The target was an ATP-binding protein from Pseudomonadota.

Target sequence: MNIQIADITLHIDESLDAENRARIETAIRAVDGVVSVHAQTDRPHLMIVGYNPEKTSSAAILEAATAQGIHAELIGL

Starting antibody Fv, with VH and VL each numbered sequentially: VH: EVQLVESGGGLVQPGGSLRLSCVASGFTFSDYNMNWVRQAPGKGLEWLSYISYGSYVTYYADSVKGRFTISRDNAKNSMYLQMNSLRAEDTAVYYCVRRPRPGSRNYRDIYLESWGQGTLVTVSS VL: DIVMTQSPLSLPVTPGEPASISCRSSQSLGGIFDMGLDWYLQKPGQSPQLLIYLVSNRFSGVPDRFSGSGSGTDFTLKISRVEAEDVGVYYCMQSLMPSTFGQGTRLEIK

Predicted starting complex, target first:
Amino acid sequence: MNIQIADITLHIDESLDAENRARIETAIRAVDGVVSVHAQTDRPHLMIVGYNPEKTSSAAILEAATAQGIHAELIGL
Amino acid sequence: EVQLVESGGGLVQPGGSLRLSCVASGFTFSDYNMNWVRQAPGKGLEWLSYISYGSYVTYYADSVKGRFTISRDNAKNSMYLQMNSLRAEDTAVYYCVRRPRPGSRNYRDIYLESWGQGTLVTVSS
Amino acid sequence: DIVMTQSPLSLPVTPGEPASISCRSSQSLGGIFDMGLDWYLQKPGQSPQLLIYLVSNRFSGVPDRFSGSGSGTDFTLKISRVEAEDVGVYYCMQSLMPSTFGQGTRLEIK
């Protein structure tokens, strides 16, 4: 069996504290098809999201983040 | 001029269904996140539901989760609320509400900026 | 869900005097970027209208006698000199998802 996982990077404009970062991560993890959300220690404005592209899309992930009131964009591919 | 016009309210029996519509004009509807808010007669405001501009994200208040479905058709500048399994406590004026444009440098897209006039739903035997 | 609690629920005021409405959240509403606490006014017979957003910012056309303040879980709307046109029901709302309103405060001229 072969499961394809795609990665996408969100750039978040705001300097989030831990509570607000957790809110954003929770909102993204709630999207059906998201497998992982990780914030890099040395790049605090970036979140790397792993997802199953047969279940969801980078657009859905972006909209989940911005629904929480932050400014974000997708970078990389 | 921003306009939001709700329709589809009326009298319905308990257990019935009703679909509300909101037609938008005066702005690029497909850029904006939208909400439904209701107000029972003589009572306060209750936020009900949210839909993102691309329709990928929805949220519901616990009081309506599983019974109500928000949707939108950006080609028709319209948002909808499908209400099933209606109860007497769903009697209210239902408002269509626009949030600010997401991703704007000058705004957060979290407050309820523009409100329609409301449409009355009465659930009664 | 975050519960928003307003006090008082009824506020009779003599014209020209100040008024103050409190709103308390069951959880902190976060830091400087996510203080999604807004105030709305519903005048008699009208749809609600936005008054204050992000704790302290007056929306376009709102008179400067209205001011908002607060942080954490405690927020306040003040009217420095109440006028007859200020009657109605005031609601606070936290705008995160899912959003929640306070119960409302009915301001009346006595």

All structures and binding effects described here came from computation, and none was measured.

## Design 1: VH G103T and VL F33D

VH G103T with VL F33D likely made a poorer binder than the reference, meaning the best design so far, here the starting Fv. VH G103 in CDR-H3 had only grazed target H71, and VL F33 in CDR-L1 had no consistent contact. The variant could not be placed reliably on the target. Threonine may have restricted a loop that relied on glycine's flexibility, but the effects of the two replacements could not be separated, and neither was kept.

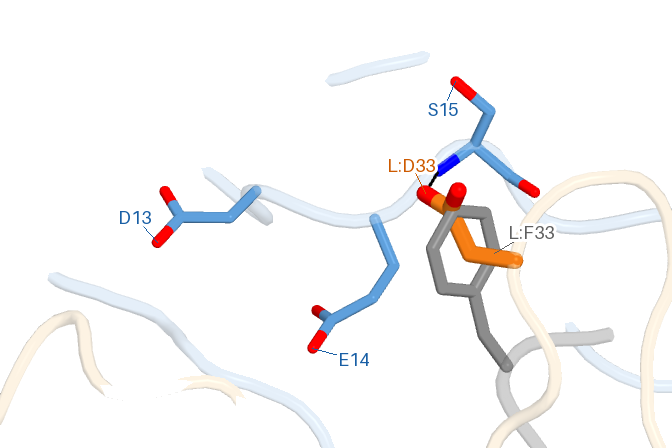
VL F33D near target D13, E14 and S15, with the old side chain in gray, the new one in orange and the target's residues in blue. Dashes in these pictures mark polar contacts in a single prediction; the text follows the consensus of the predictions, so the two can differ.

## Design 2: VH Y56S, VL F33A and VL L96I

With VH Y56S, VL F33A and VL L96I, the modelled complex seemed more loosely bound than the reference. VH Y56 in CDR-H2 had lain against target A59, A60 and E63, with its backbone hydrogen-bonded to E63. VL L96 in CDR-L3 had rested on target R23, while VL F33 had no regular partner.

No dependable pose emerged. Serine is too small to cover the helix as tyrosine did, which was a plausible cause, although the altered branching at VL 96 or the loss of the VL F33 ring could have contributed. The reference stayed.

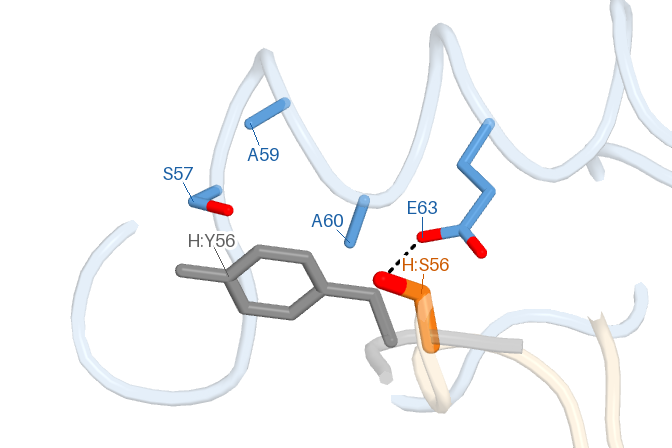
VH Y56S beside target S57, A59, A60 and E63.

## Design 3: VH S55R

Against the reference, the VH S55R variant tied on predicted affinity. Serine at this CDR-H2 position only brushed target E63, and arginine did no more, forming no salt bridge despite its opposite charge. Elsewhere, VH R108 gained packing against target H71, without a clear benefit. Position 55 appeared to tolerate a large side chain because it lay at the margin of the interface. The replacement was not carried forward.

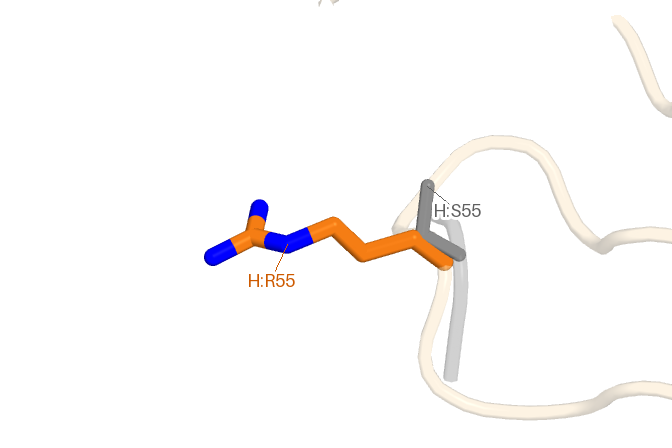
VH S55R, with no target residue close enough to be drawn.

## Design 4: VH Y56Q

With VH Y56Q in place, the binder was predicted to underperform the reference by a wide margin. The tyrosine had covered target A59, A60 and E63, and the glutamine variant had no trustworthy pose. Glutamine could in principle supply the same backbone hydrogen bond to E63, so the missing ring was the likelier problem. Small alanines leave a shallow, nonpolar patch on a helix, which suits a broad aromatic face better than a flexible amide or the serine of design 2. Tyrosine was retained.

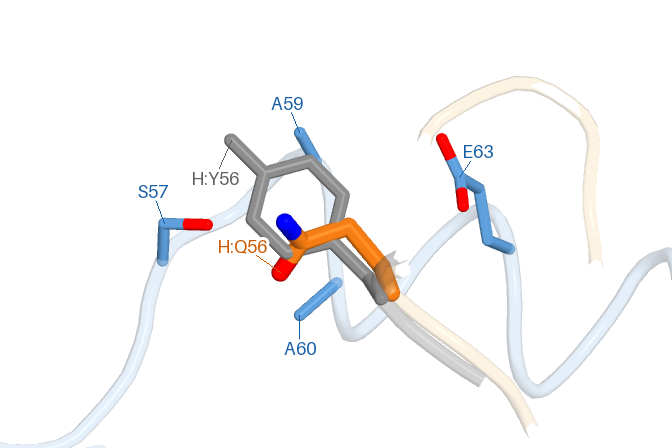
VH Y56Q, with the variant laid onto the earlier design's pose, beside target S57, A59, A60 and E63.

## Design 5: VH Y53N, VH G103T and VL F33H

Combining VH Y53N, VH G103T and VL F33H likely gave a much poorer binder than the reference. VH Y53 in CDR-H2 had packed against target E63, whereas VH G103 had little contact and VL F33 none that persisted. The variant's placement was uncertain. Asparagine would cover less of the glutamate than an aromatic ring, but VH G103T was also a suspect, having appeared in design 1. All three were dropped.

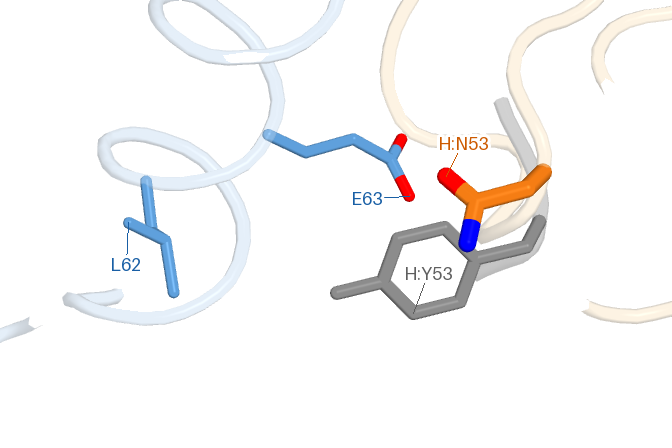
VH Y53N beside target L62 and E63.

## Design 6: VH N33D and VL G31S

With VH N33D and VL G31S, the modelled complex seemed more tightly bound than the reference. VH 33 in CDR-H1 had no lasting target contact as either asparagine or aspartate. VL 31 in CDR-L1 went from lightly touching target N20 to lightly touching both D17 and N20.

These small differences did not explain the gain. Serine may have steadied CDR-L1 near the target's polar residues, but neither replacement was tested alone. Both were carried forward in the new reference.

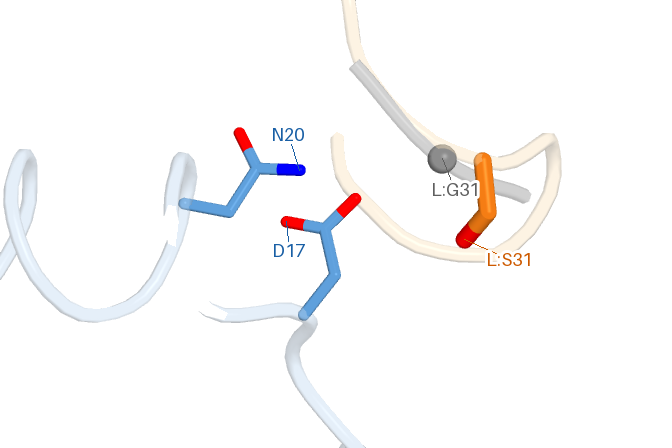
VL G31S near target D17 and N20.

## Design 7: VL G36F

Against the reference, the VL G36F variant lost on predicted affinity. The CDR-L1 glycine had no steady partner, and phenylalanine reached target G69, while VL F33 gained packing on target S15. However, VL D34 lost both its hydrogen bond and its packing with target N20. The bulky ring seemed to have rearranged the loop, trading a polar interaction for packing that did not compensate. Glycine was kept.

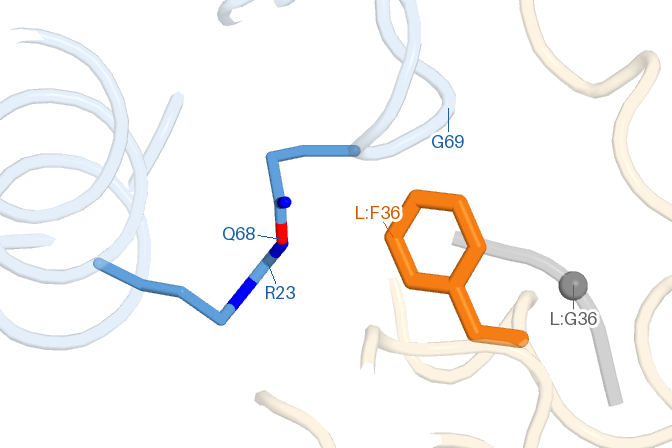
VL G36F among target R23, Q68 and G69.

## Design 8: VH V57L and VL M35R

With VH V57L and VL M35R in place, the binder was predicted to fall far short of the reference. VH V57 in CDR-H2 had fitted against target E63, A64 and A67, and VL M35 in CDR-L1 against target N20. No reliable pose remained. Leucine might have crowded the helix, and arginine would have put a charge where a neutral side chain had packed, in the vicinity of target R23. Either could have caused the loss, and neither was adopted.

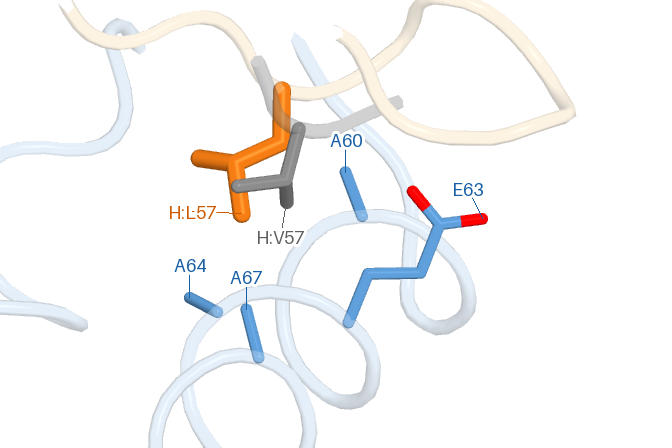
VH V57L against target A60, E63, A64 and A67.

## Design 9: VH S55G, VH S104P and VH Y107R

VH S55G, S104P and Y107R together likely made a better binder than the reference. VH 55 still only skimmed target E63. In CDR-H3, VH S104 and Y107 had made backbone hydrogen bonds to target H71 in the starting Fv, but neither had a stable contact in the current reference. The new VH P104 packed against target T66, while VH R107 found no consistent partner.

Proline offers a compact nonpolar surface and restricts the backbone, so it may have both added packing and ordered the loop. It could not be given the credit separately from the other two. All three entered the new reference.

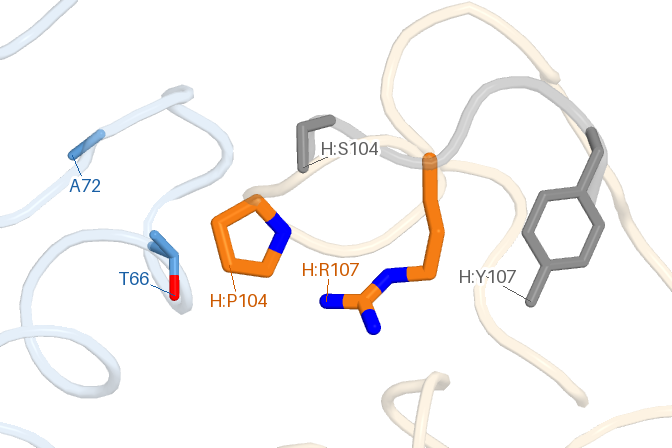
VH S104P and Y107R, with the old binder laid onto the new pose, near target T66 and A72.

## Design 10: VH R99L

With VH R99L, the modelled complex seemed far more loosely bound than the reference. This CDR-H3 arginine had hydrogen-bonded to the backbone of target A67, and without it no convincing pose was found. Carbonyl groups near the end of a helix are often available to a donor such as arginine. Leucine's shorter, nonpolar side chain cannot serve that role, which probably accounted for the loss. Arginine stayed.

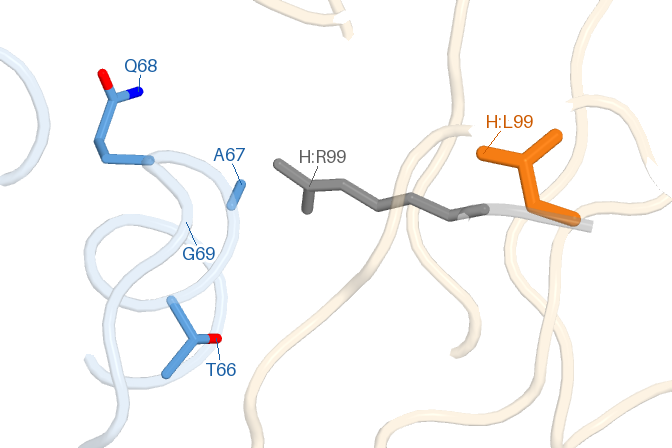
VH R99L near target T66, A67, Q68 and G69.

## Design 11: VH Y50P

Against the reference, the VH Y50P variant lost heavily on predicted affinity. The CDR-H2 tyrosine had packed on target A67, but proline made no sustained contact and the pose shifted. VH V57 and VL M97 gained packing on A67, and VL F33 on target I70. Meanwhile, the hydrogen bonds from VH Y59 to target Q68 and from VH R99 to the A67 backbone disappeared, as did VL D34's packing on target L16.

Proline removed the ring and may also have distorted the supporting strand. Other residues reaching A67 apparently could not make up for that, and tyrosine was retained.

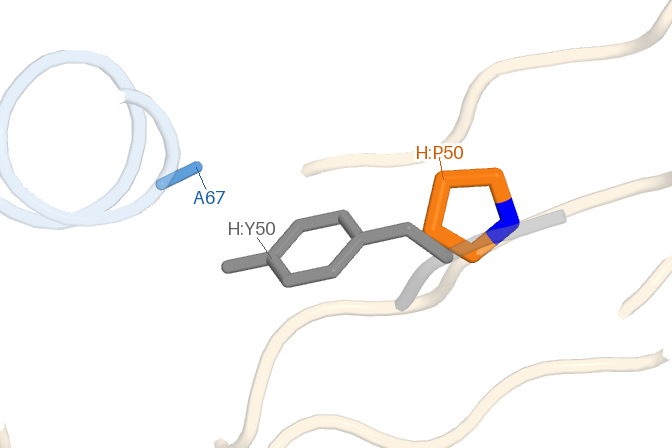
VH Y50P beside target A67.

## Design 12: VH G54E

With VH G54E in place, the binder was predicted to underperform the reference badly. The CDR-H2 glycine had donated a backbone hydrogen bond to target E63. Glutamate instead brought a negative charge close to that same acidic residue, and the binder shifted.

VH R107 gained a salt bridge with target D13 and packing on H71, and VH I110 reached target G69, while VL D34 lost target L16. Repulsion and the lost hydrogen bond at E63 probably outweighed these gains. The reference was unchanged.

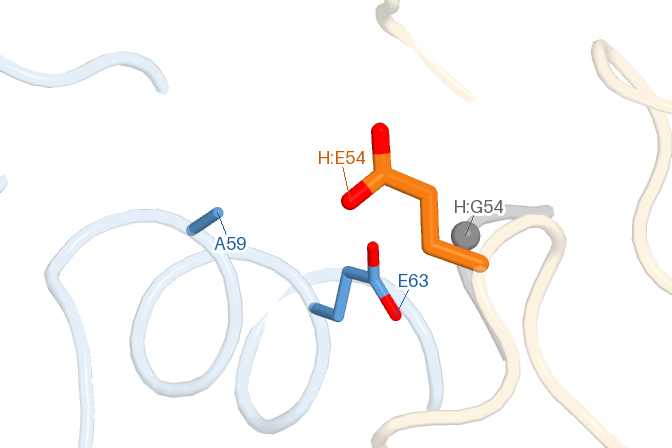
VH G54E near target A59 and E63.

## Design 13: VL F33D

VL F33D on its own likely gave a better binder than the reference. Phenylalanine had only grazed target E14, aspartate had no regular contact, and VL D34 lost its packing on target L16. The contacts therefore did not explain the improvement, though replacing a largely unused hydrophobic ring may have let CDR-L1 settle more favorably.

The same replacement had been part of the weaker design 1. That difference could reflect VH G103T there or the replacements accumulated since. This design became the reference.

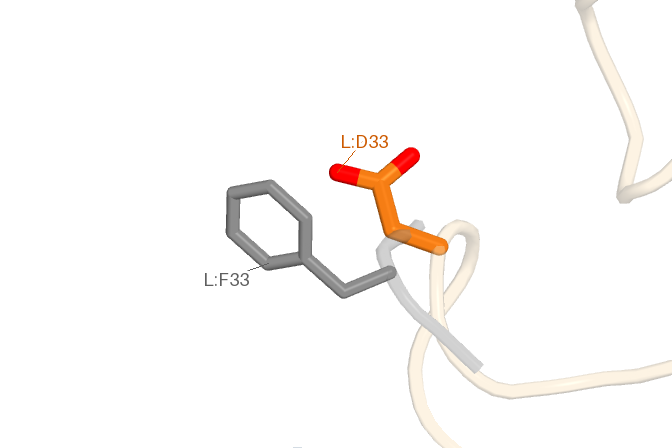
VL F33D, with no target residue near enough to appear.

## Design 14: VH V57I and VH I110L

With VH V57I and VH I110L, the modelled complex seemed much more loosely bound than the reference. Isoleucine at VH 57 kept valine's packing on target E63 and A64 and extended it to A60. VH 110 in CDR-H3 had no steady target contact before or after. The pose shifted, giving VH R105 a salt bridge with target D13 but costing VL S31 its backbone hydrogen bond to target D17.

As in design 8, a larger residue at VH 57 may have displaced the binder, but both designs included a second replacement, leaving the cause open. Neither change was kept.

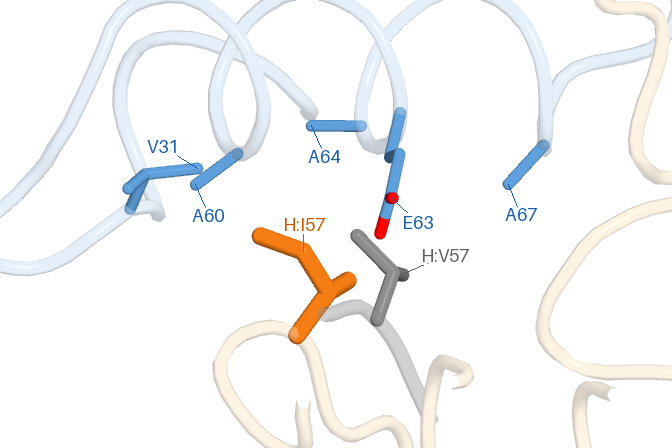
VH V57I with target V31, A60, E63, A64 and A67.

## Design 15: VH R99P

Against the reference, the VH R99P variant lost by a large margin on predicted affinity. In this reference, the arginine hydrogen-bonded to the backbones of target T66 and A67. The proline variant could not be positioned with confidence. Proline might have strained CDR-H3, but it shared with leucine the lack of a side-chain donor, the simplest explanation for both results. Arginine was again retained.

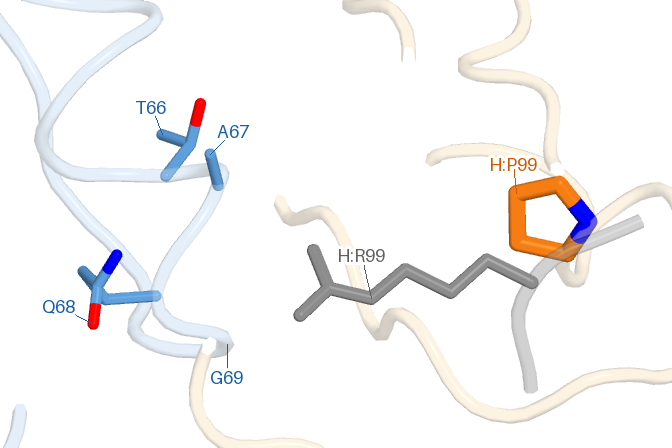
VH R99P near target T66, A67, Q68 and G69.

## The resulting Fv

Design 13 was the best overall, carrying VH N33D, S55G, S104P and Y107R with VL G31S and F33D. It was predicted to bind far better than the starting Fv, and its interface was modelled with confidence.

Final sequence: VH: EVQLVESGGGLVQPGGSLRLSCVASGFTFSDYDMNWVRQAPGKGLEWLSYISYGGYVTYYADSVKGRFTISRDNAKNSMYLQMNSLRAEDTAVYYCVRRPRPGPRNRRDIYLESWGQGTLVTVSS VL: DIVMTQSPLSLPVTPGEPASISCRSSQSLGSIDDMGLDWYLQKPGQSPQLLIYLVSNRFSGVPDRFSGSGSGTDFTLKISRVEAEDVGVYYCMQSLMPSTFGQGTRLEIK

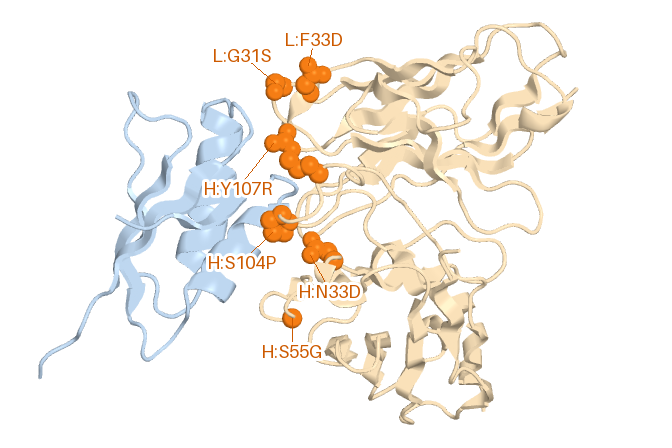
The whole final complex, with the target in pale blue, the binder in pale orange and side chains that differ from the start as orange spheres.

## What the predictions favored

The predictions favored a close fit to the target helix spanning A59 to Q68. Target E63 took hydrogen bonds from VH S52 and the backbones of VH G54 and Y56, with VH Y53 packed against it. The alanine-rich surface suited aromatic rings, VH Y56 over A59 and A60 and VH Y50 over A67, with compact VH V57 against A64. The backbone of target T66 and A67 called for a long donor, VH R99. Nearby, VH P104 packed on target T66 and VH R101 on G69, while VL M97 packed on A67 and hydrogen-bonded through its backbone to Q68.

The second patch suited a mixture of small polar and flexible nonpolar residues. VL S28 hydrogen-bonded to target E19 and R23, and the VL S31 backbone to D17, while VL M35 and L96 packed on N20 and R23, respectively.

The predictions argued against an acid at VH 54, removing the rings at VH 50 or 56, losing the donor at VH 99 and adding bulk at VL 36. Larger residues at VH 57 and threonine at VH 103 were suspect but never isolated. Improvements came at positions that had little or no contact, including aspartate at VL 33, while new contacts elsewhere did not compensate for disturbing the hold on target E63 and A67.